# Side-chain swaps in a minibinder against a HicB family antitoxin

The target is a bacterial HicB family antitoxin, part of a toxin-antitoxin system; the sequence used may be one domain of it. The site combines a β-strand, neighbouring loops and an acidic helix that also carries nonpolar side chains.

Target sequence: MNTLTYKGYQGRFDYDSEADIFHGEILHLNDVVTFQGRSIDELKQALADSVEDYLELCAEVGKEPEKPFSGRFNLRISPALHQQIAKKAADAGVSINYWISDTLAHAIQ

Starting binder, 82 residues: MKKLLRVIKEYYDPEKGISVIIIIRFFRTDNGNYWLNAFILLKDEPDGEIQLIASLRMLFEPDEDLEELAKRISEEYWEALQ

Predicted starting complex, target first:
Amino acid sequence: MNTLTYKGYQGRFDYDSEADIFHGEILHLNDVVTFQGRSIDELKQALADSVEDYLELCAEVGKEPEKPFSGRFNLRISPALHQQIAKKAADAGVSINYWISDTLAHAIQ
Amino acid sequence: MKKLLRVIKEYYDPEKGISVIIIIRFFRTDNGNYWLNAFILLKDEPDGEIQLIASLRMLFEPDEDLEELAKRISEEYWEALQ
């Protein structure tokens, strides 16, 4: 997967053969932010410019910029559930974090 | 980077109760390329959140009439949203 990152925003890009240019879009946002470049160096600069333009636009119109998801968050569960998850992870030979992550991924399918 | 012009066009759809705000920024890079950014924003009236529903970054020719180009781009997006 062809991705670049700037200030936590992750951009995906592909080659557009009709325009003979790489076209990119920032992932995991409801807002649509795009960038373009003819080389990887141009794409890196274009991503940075587009993120800065997006942040400036948000400030100008009074909109809160969407934040990129870090994949980290705080979770509080009962002691009994915590114990059960720890046992499940141990029986499977994996970390608690991995077991939860994998279980959540299957639940979203 | 040198900022050249910034144009804002606002359109209102009374039947849907929404505003479409199109902001177009024109600039020139130090390498002599001419770029524009167009941002298409959707706002529910009267106190709805503003959603950026599309953005465009593209080259333009240095001898273009920027006000007319901005008008064409804005009208195109507005017509597409109808």

Every structure described here, and every gain, loss or neutral effect, is an estimate from computation rather than a measurement. Each variant is made from, and compared with, the template, meaning the best design so far. The first template is the starting binder, which the model cannot place reliably on the target.

## Binder strands 1, 3 and 4

S55Q, in binder strand 4, leaves predicted binding unchanged. Neither the small serine nor the longer glutamine gives a dependable pose, so no contacts can be assigned.

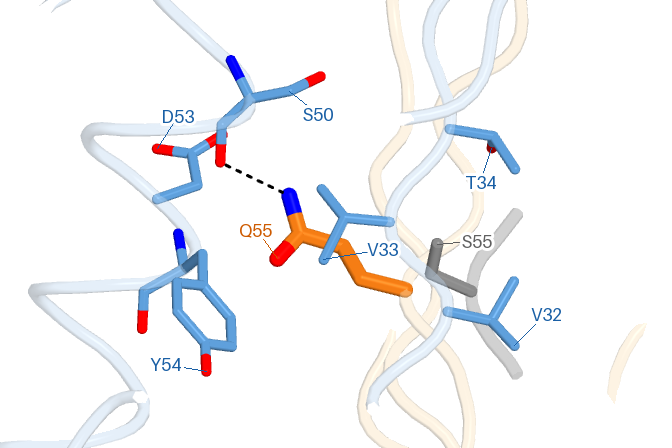
S55Q near target Val32, Thr34 and Tyr54, with the old side chain gray, the new one orange and target residues blue. These views use one predicted model apiece and draw its polar contacts as dashes; only those that persist from model to model count as bonds in the text.

I53V, in the same strand, is predicted to be tolerated. It shortens a branched nonpolar side chain by one carbon, and the binder's placement stays uncertain.

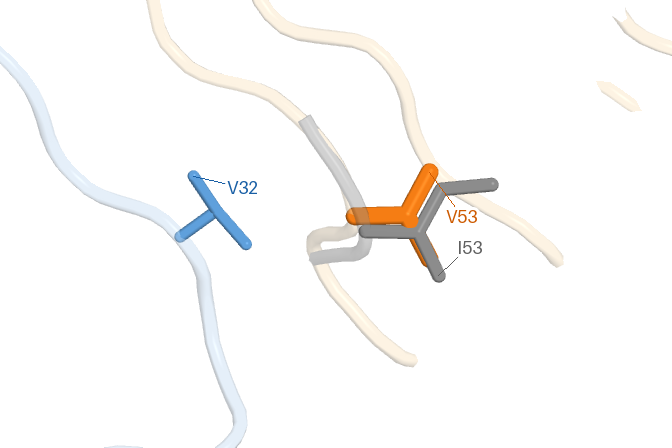
I53V beside target Val32.

With L59F, the binder is about as likely to bind, by the model. An aromatic ring further along strand 4 does not settle the pose.

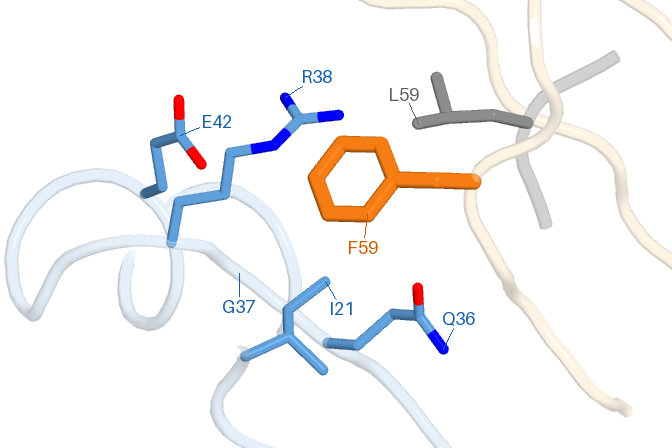
L59F with target Ile21, Gln36 and Arg38.

R6N has no appreciable effect on predicted binding. It removes a positive charge from strand 1, but without a defined interface the role of that charge cannot be judged.

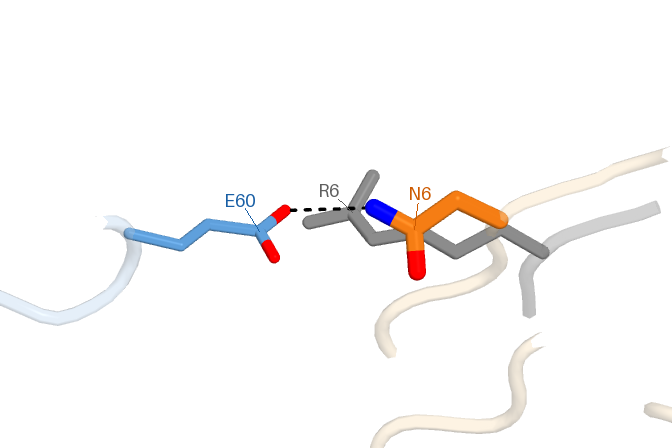
R6N beside target Glu60.

R6W, I53L and M58L together are predicted to be tolerated. Strand 1 trades a charge for a large ring and strand 4 takes two conservative swaps, yet the complex remains ill-defined.

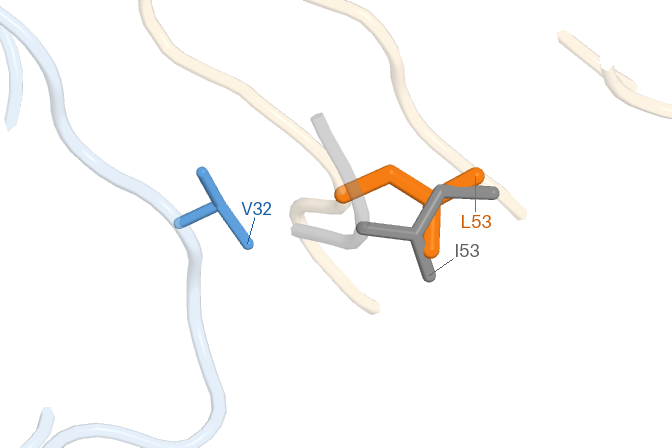
I53L beside target Val32.

Predicted binding is unchanged by Q51H. This exchanges an amide for an imidazole in strand 4, again without a reliable placement.

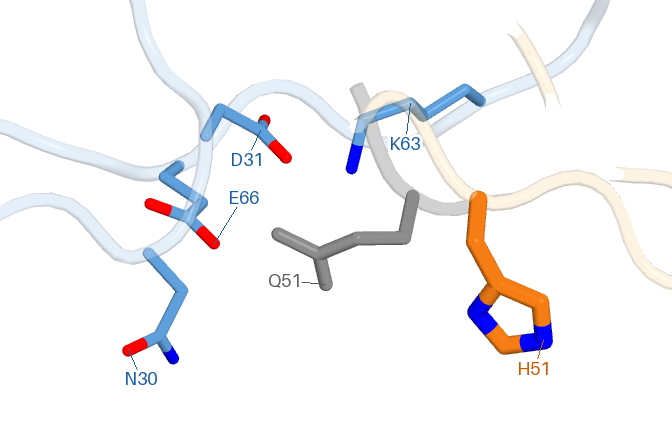
Q51H with target Asn30, Asp31, Lys63 and Glu66.

I50Y is predicted to diminish binding. Tyrosine puts a bulkier, partly polar ring in strand 4, but both poses are uncertain, so contacts cannot explain the decline.

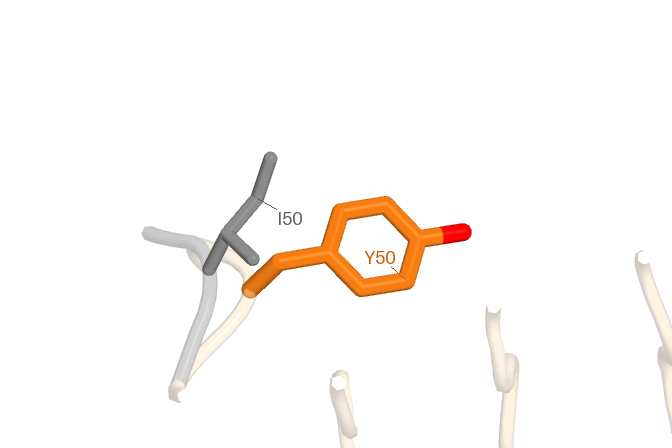
I50Y, with the old binder laid onto the new pose and no target residue close enough to draw.

I53F makes the binder neither more nor less likely to bind, by the model. Like valine and leucine before it, phenylalanine here leaves the pose unresolved.

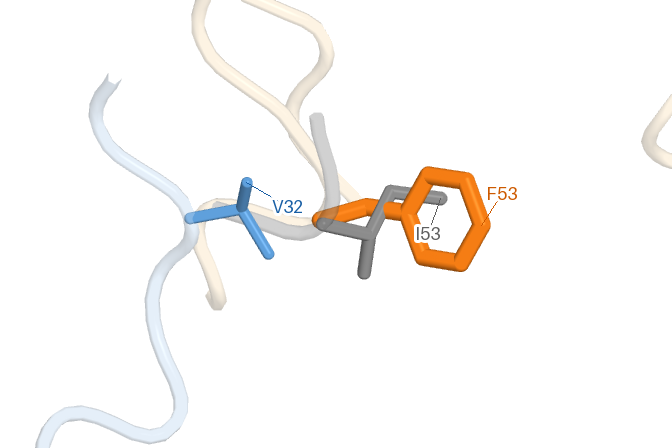
I53F beside target Val32.

F39H, in strand 3, is predicted to be tolerated. The smaller, more polar ring yields no trustworthy interface either. None of these variants replaces the starting binder as the template.

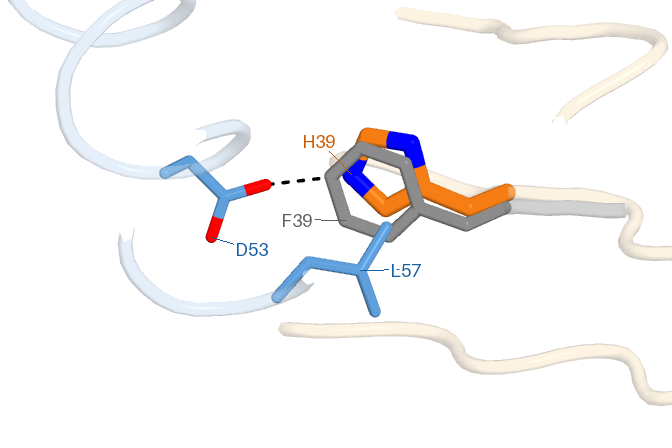
F39H with target Asp53 and Leu57.

## Binder position 35

W35Y, also in strand 3, is predicted to boost binding greatly, and this variant becomes the template. The model now places the binder with confidence. Binder Tyr35 lies against target Gln36 and hydrogen-bonds to its backbone, while binder strand 4 pairs with the target strand at Val32 and Thr34.

Tyrosine is smaller than tryptophan and carries a hydroxyl at its tip, so it may fit this partly polar spot better. That is an inference, since there is no reliable tryptophan pose for comparison.

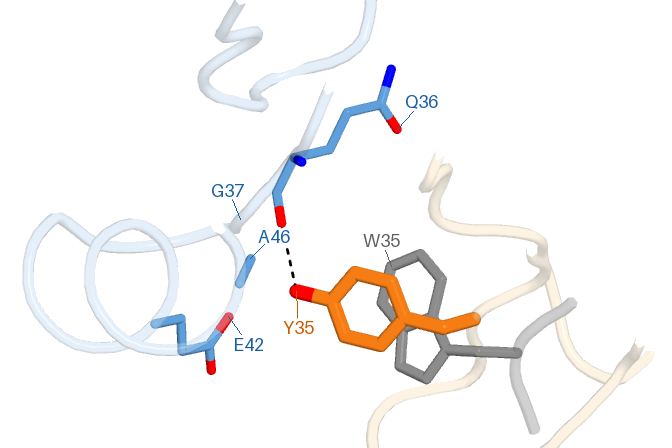
W35Y with target Gln36, Gly37, Glu42 and Ala46.

## The strand pairing and adjoining helix

S55D, L56E and L59M, all in strand 4, together reduce predicted binding. In the template, binder Ser55 makes backbone-to-backbone hydrogen bonds with target Val32 and Thr34 and rests on Tyr54. Aspartate bonds only to Thr34. Binder Leu56 packs against target Thr34, and binder Leu59 against Ile21, Gln36, Gly37 and Arg38, but neither replacement holds a lasting contact.

The pose shifts. Binder residues 50 to 52 find new hydrogen bonds, while binder Asn33 and Tyr35 lose theirs. Two added negative charges may suit this acidic site poorly, although no single swap can be blamed. The template stays.

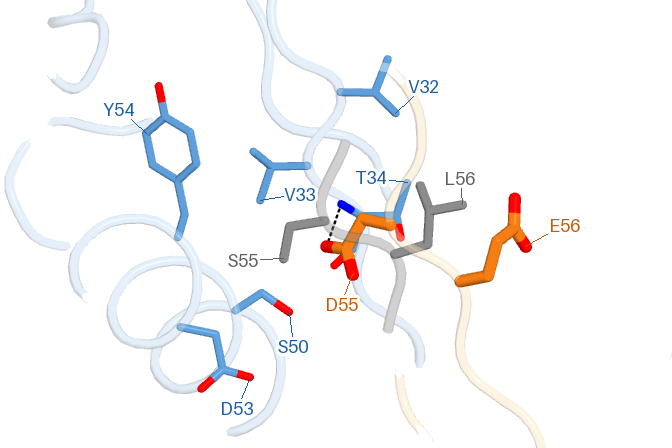
S55D and L56E with target Val32, Thr34, Asp53 and Tyr54.

The combination of R25Y, I50V and I53V is predicted to be damaging. Tyrosine in strand 2 gives up the salt bridge from binder Arg25 to target Asp53. Binder Ile50 packs on target Val61 and Lys63, whereas valine only grazes Val61. Valine at binder position 53 keeps the backbone pairing with target Val32 but loses a hydrogen bond to Asp31 and the packing on Tyr54, Leu57, Cys58 and Lys63.

Lost charge pairing and reduced nonpolar cover are both plausible causes, and this variant cannot separate them. It is not carried forward.

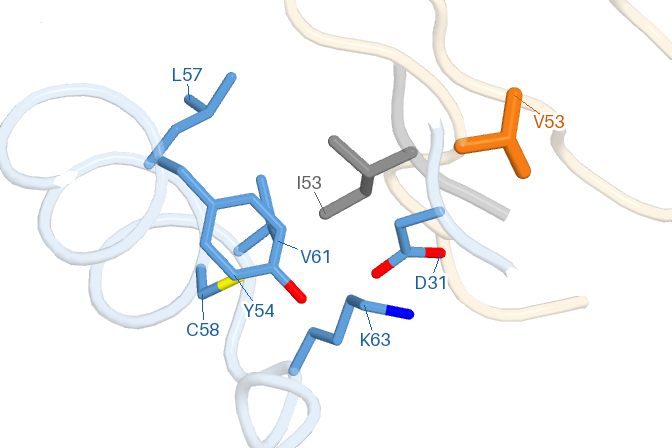
I53V with target Tyr54, Leu57, Cys58 and Val61.

S55Q, now made on the Tyr35 template, leaves the binder far less likely to bind, by the model, and is set aside. Glutamine preserves the pairing with target Val32 and Thr34, adds packing on Val33, and hydrogen-bonds to the backbone of Ser50 and Tyr54. Elsewhere, however, binder Arg57 loses its backbone pairing with target Thr34, and binder Glu61 loses its salt bridge to target Arg38.

A longer side chain between the target's strand and helix may disturb the fit further along, so extra local contacts need not help. The same swap was neutral in the starting binder, perhaps because there was no settled interface to disturb.

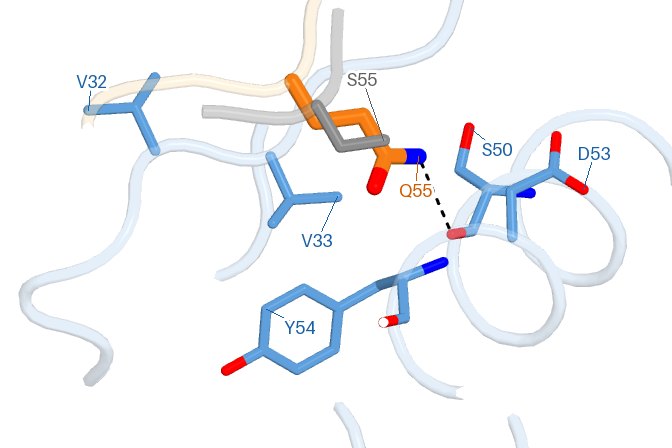
S55Q with target Val32, Val33, Ser50, Asp53 and Tyr54.

## The binder's N-terminus

Predicted binding is improved by M1R, which joins Tyr35 in the template. Methionine in this terminal loop has no persistent contact, whereas arginine forms salt bridges with target Asp53 and Glu56. Its long, positive side chain complements the acidic helix, which probably accounts for the gain.

Binder Arg25 also gains a bridge to target Glu56, and binder Leu41 reaches target Val61. Binder Tyr35 loses its contacts with target Gln36, so those appear dispensable.

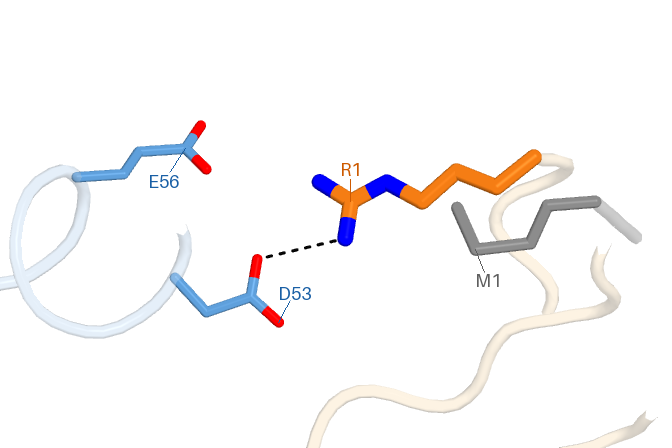
M1R with target Asp53 and Glu56.

R1P is predicted to diminish binding sharply, so Arg1 is retained. Proline is short and uncharged, and both salt bridges from this position vanish. So do those from binder Arg6 to target Glu60 and from binder Arg25 to target Glu56. Binder Tyr35 regains its hydrogen bond to target Gln36, without rescuing the variant. Together with the methionine comparison, this suggests that Arg1 supports a wider network of charge pairs.

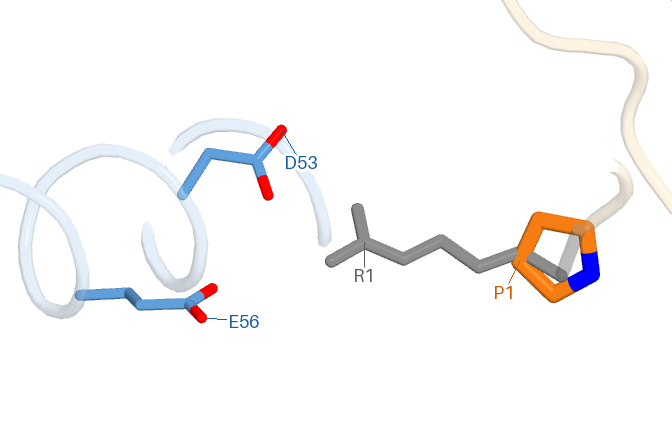
R1P with target Asp53 and Glu56.

## Packing along the helix and strand

L41F, A54Q and R57Q together are predicted to be advantageous, and all three enter the template. Phenylalanine in strand 3 keeps the leucine's contact with target Val61. In strand 4, binder Gln54 packs on target Val32, which alanine scarcely reaches. Binder Gln57 gives up arginine's salt bridge to target Asp49 but keeps the contacts with Thr34 and Ala46. It adds packing on target Phe35 and hydrogen bonds to the backbone of Gln36 and Ala46.

Binder Ile23 and Arg25 also gain packing on target Leu57, while a few other contacts lapse. A closer overall fit may outweigh the lost charge pair, but the credit cannot be divided among the swaps.

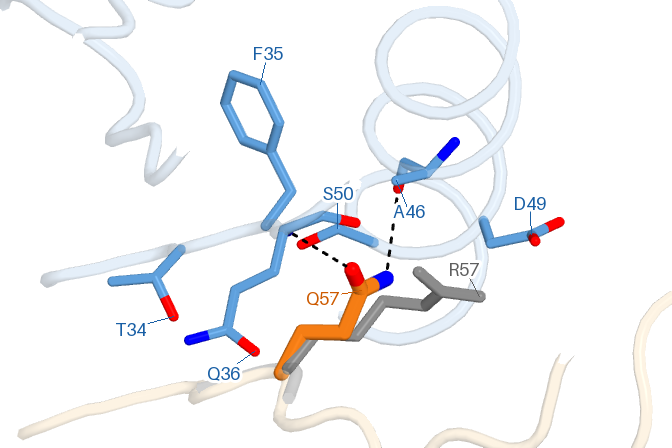
R57Q with target Thr34, Phe35, Gln36, Ala46 and Asp49.

## The complete interface

This variant is the best overall, carrying M1R, W35Y, L41F, A54Q and R57Q. It has a confidently modelled interface and is far more likely to bind than the starting binder, by the model.

Final binder: RKKLLRVIKEYYDPEKGISVIIIIRFFRTDNGNYYLNAFIFLKDEPDGEIQLIQSLQMLFEPDEDLEELAKRISEEYWEALQ

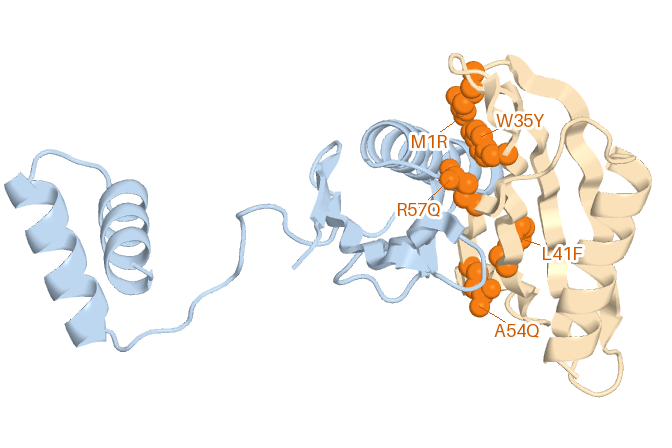
The final complex, with the target pale blue, the binder pale orange and side chains that differ from the start as orange spheres.

## What the target wants from a binder

The predictions favor a binder strand that pairs with target Val32 and Thr34 through the backbone of binder positions 53 to 57, with a small serine at 55. They favor positive charge facing target Asp53, Glu56 and Glu60, supplied by binder Arg1, Arg6 and Arg25. Tyrosine is preferred to tryptophan at binder position 35, and in the final model it packs on target Asp49 and hydrogen-bonds to Asp53. Arg1 and Tyr35 have the clearest support, because each was introduced alone.

Nonpolar side chains at binder positions 23, 39, 41 and 50 cover target Leu57, Cys58 and Val61, while binder Leu59 packs on target Ile21, Gln36 and Arg38. Binder Asn33 and Glu61 add polar links to target Glu42 and Arg38, respectively. Phe41, Gln54 and Gln57 in the binder are favored only as a set.

The predictions argue against proline at binder position 1, glutamine at 55 once the strands pair, and tyrosine at 50, though the last was tested only without a reliable pose. They also disfavor acidic residues at 55 and 56, and shortening Ile50 and Ile53 while removing Arg25, but these warnings rest on combined swaps.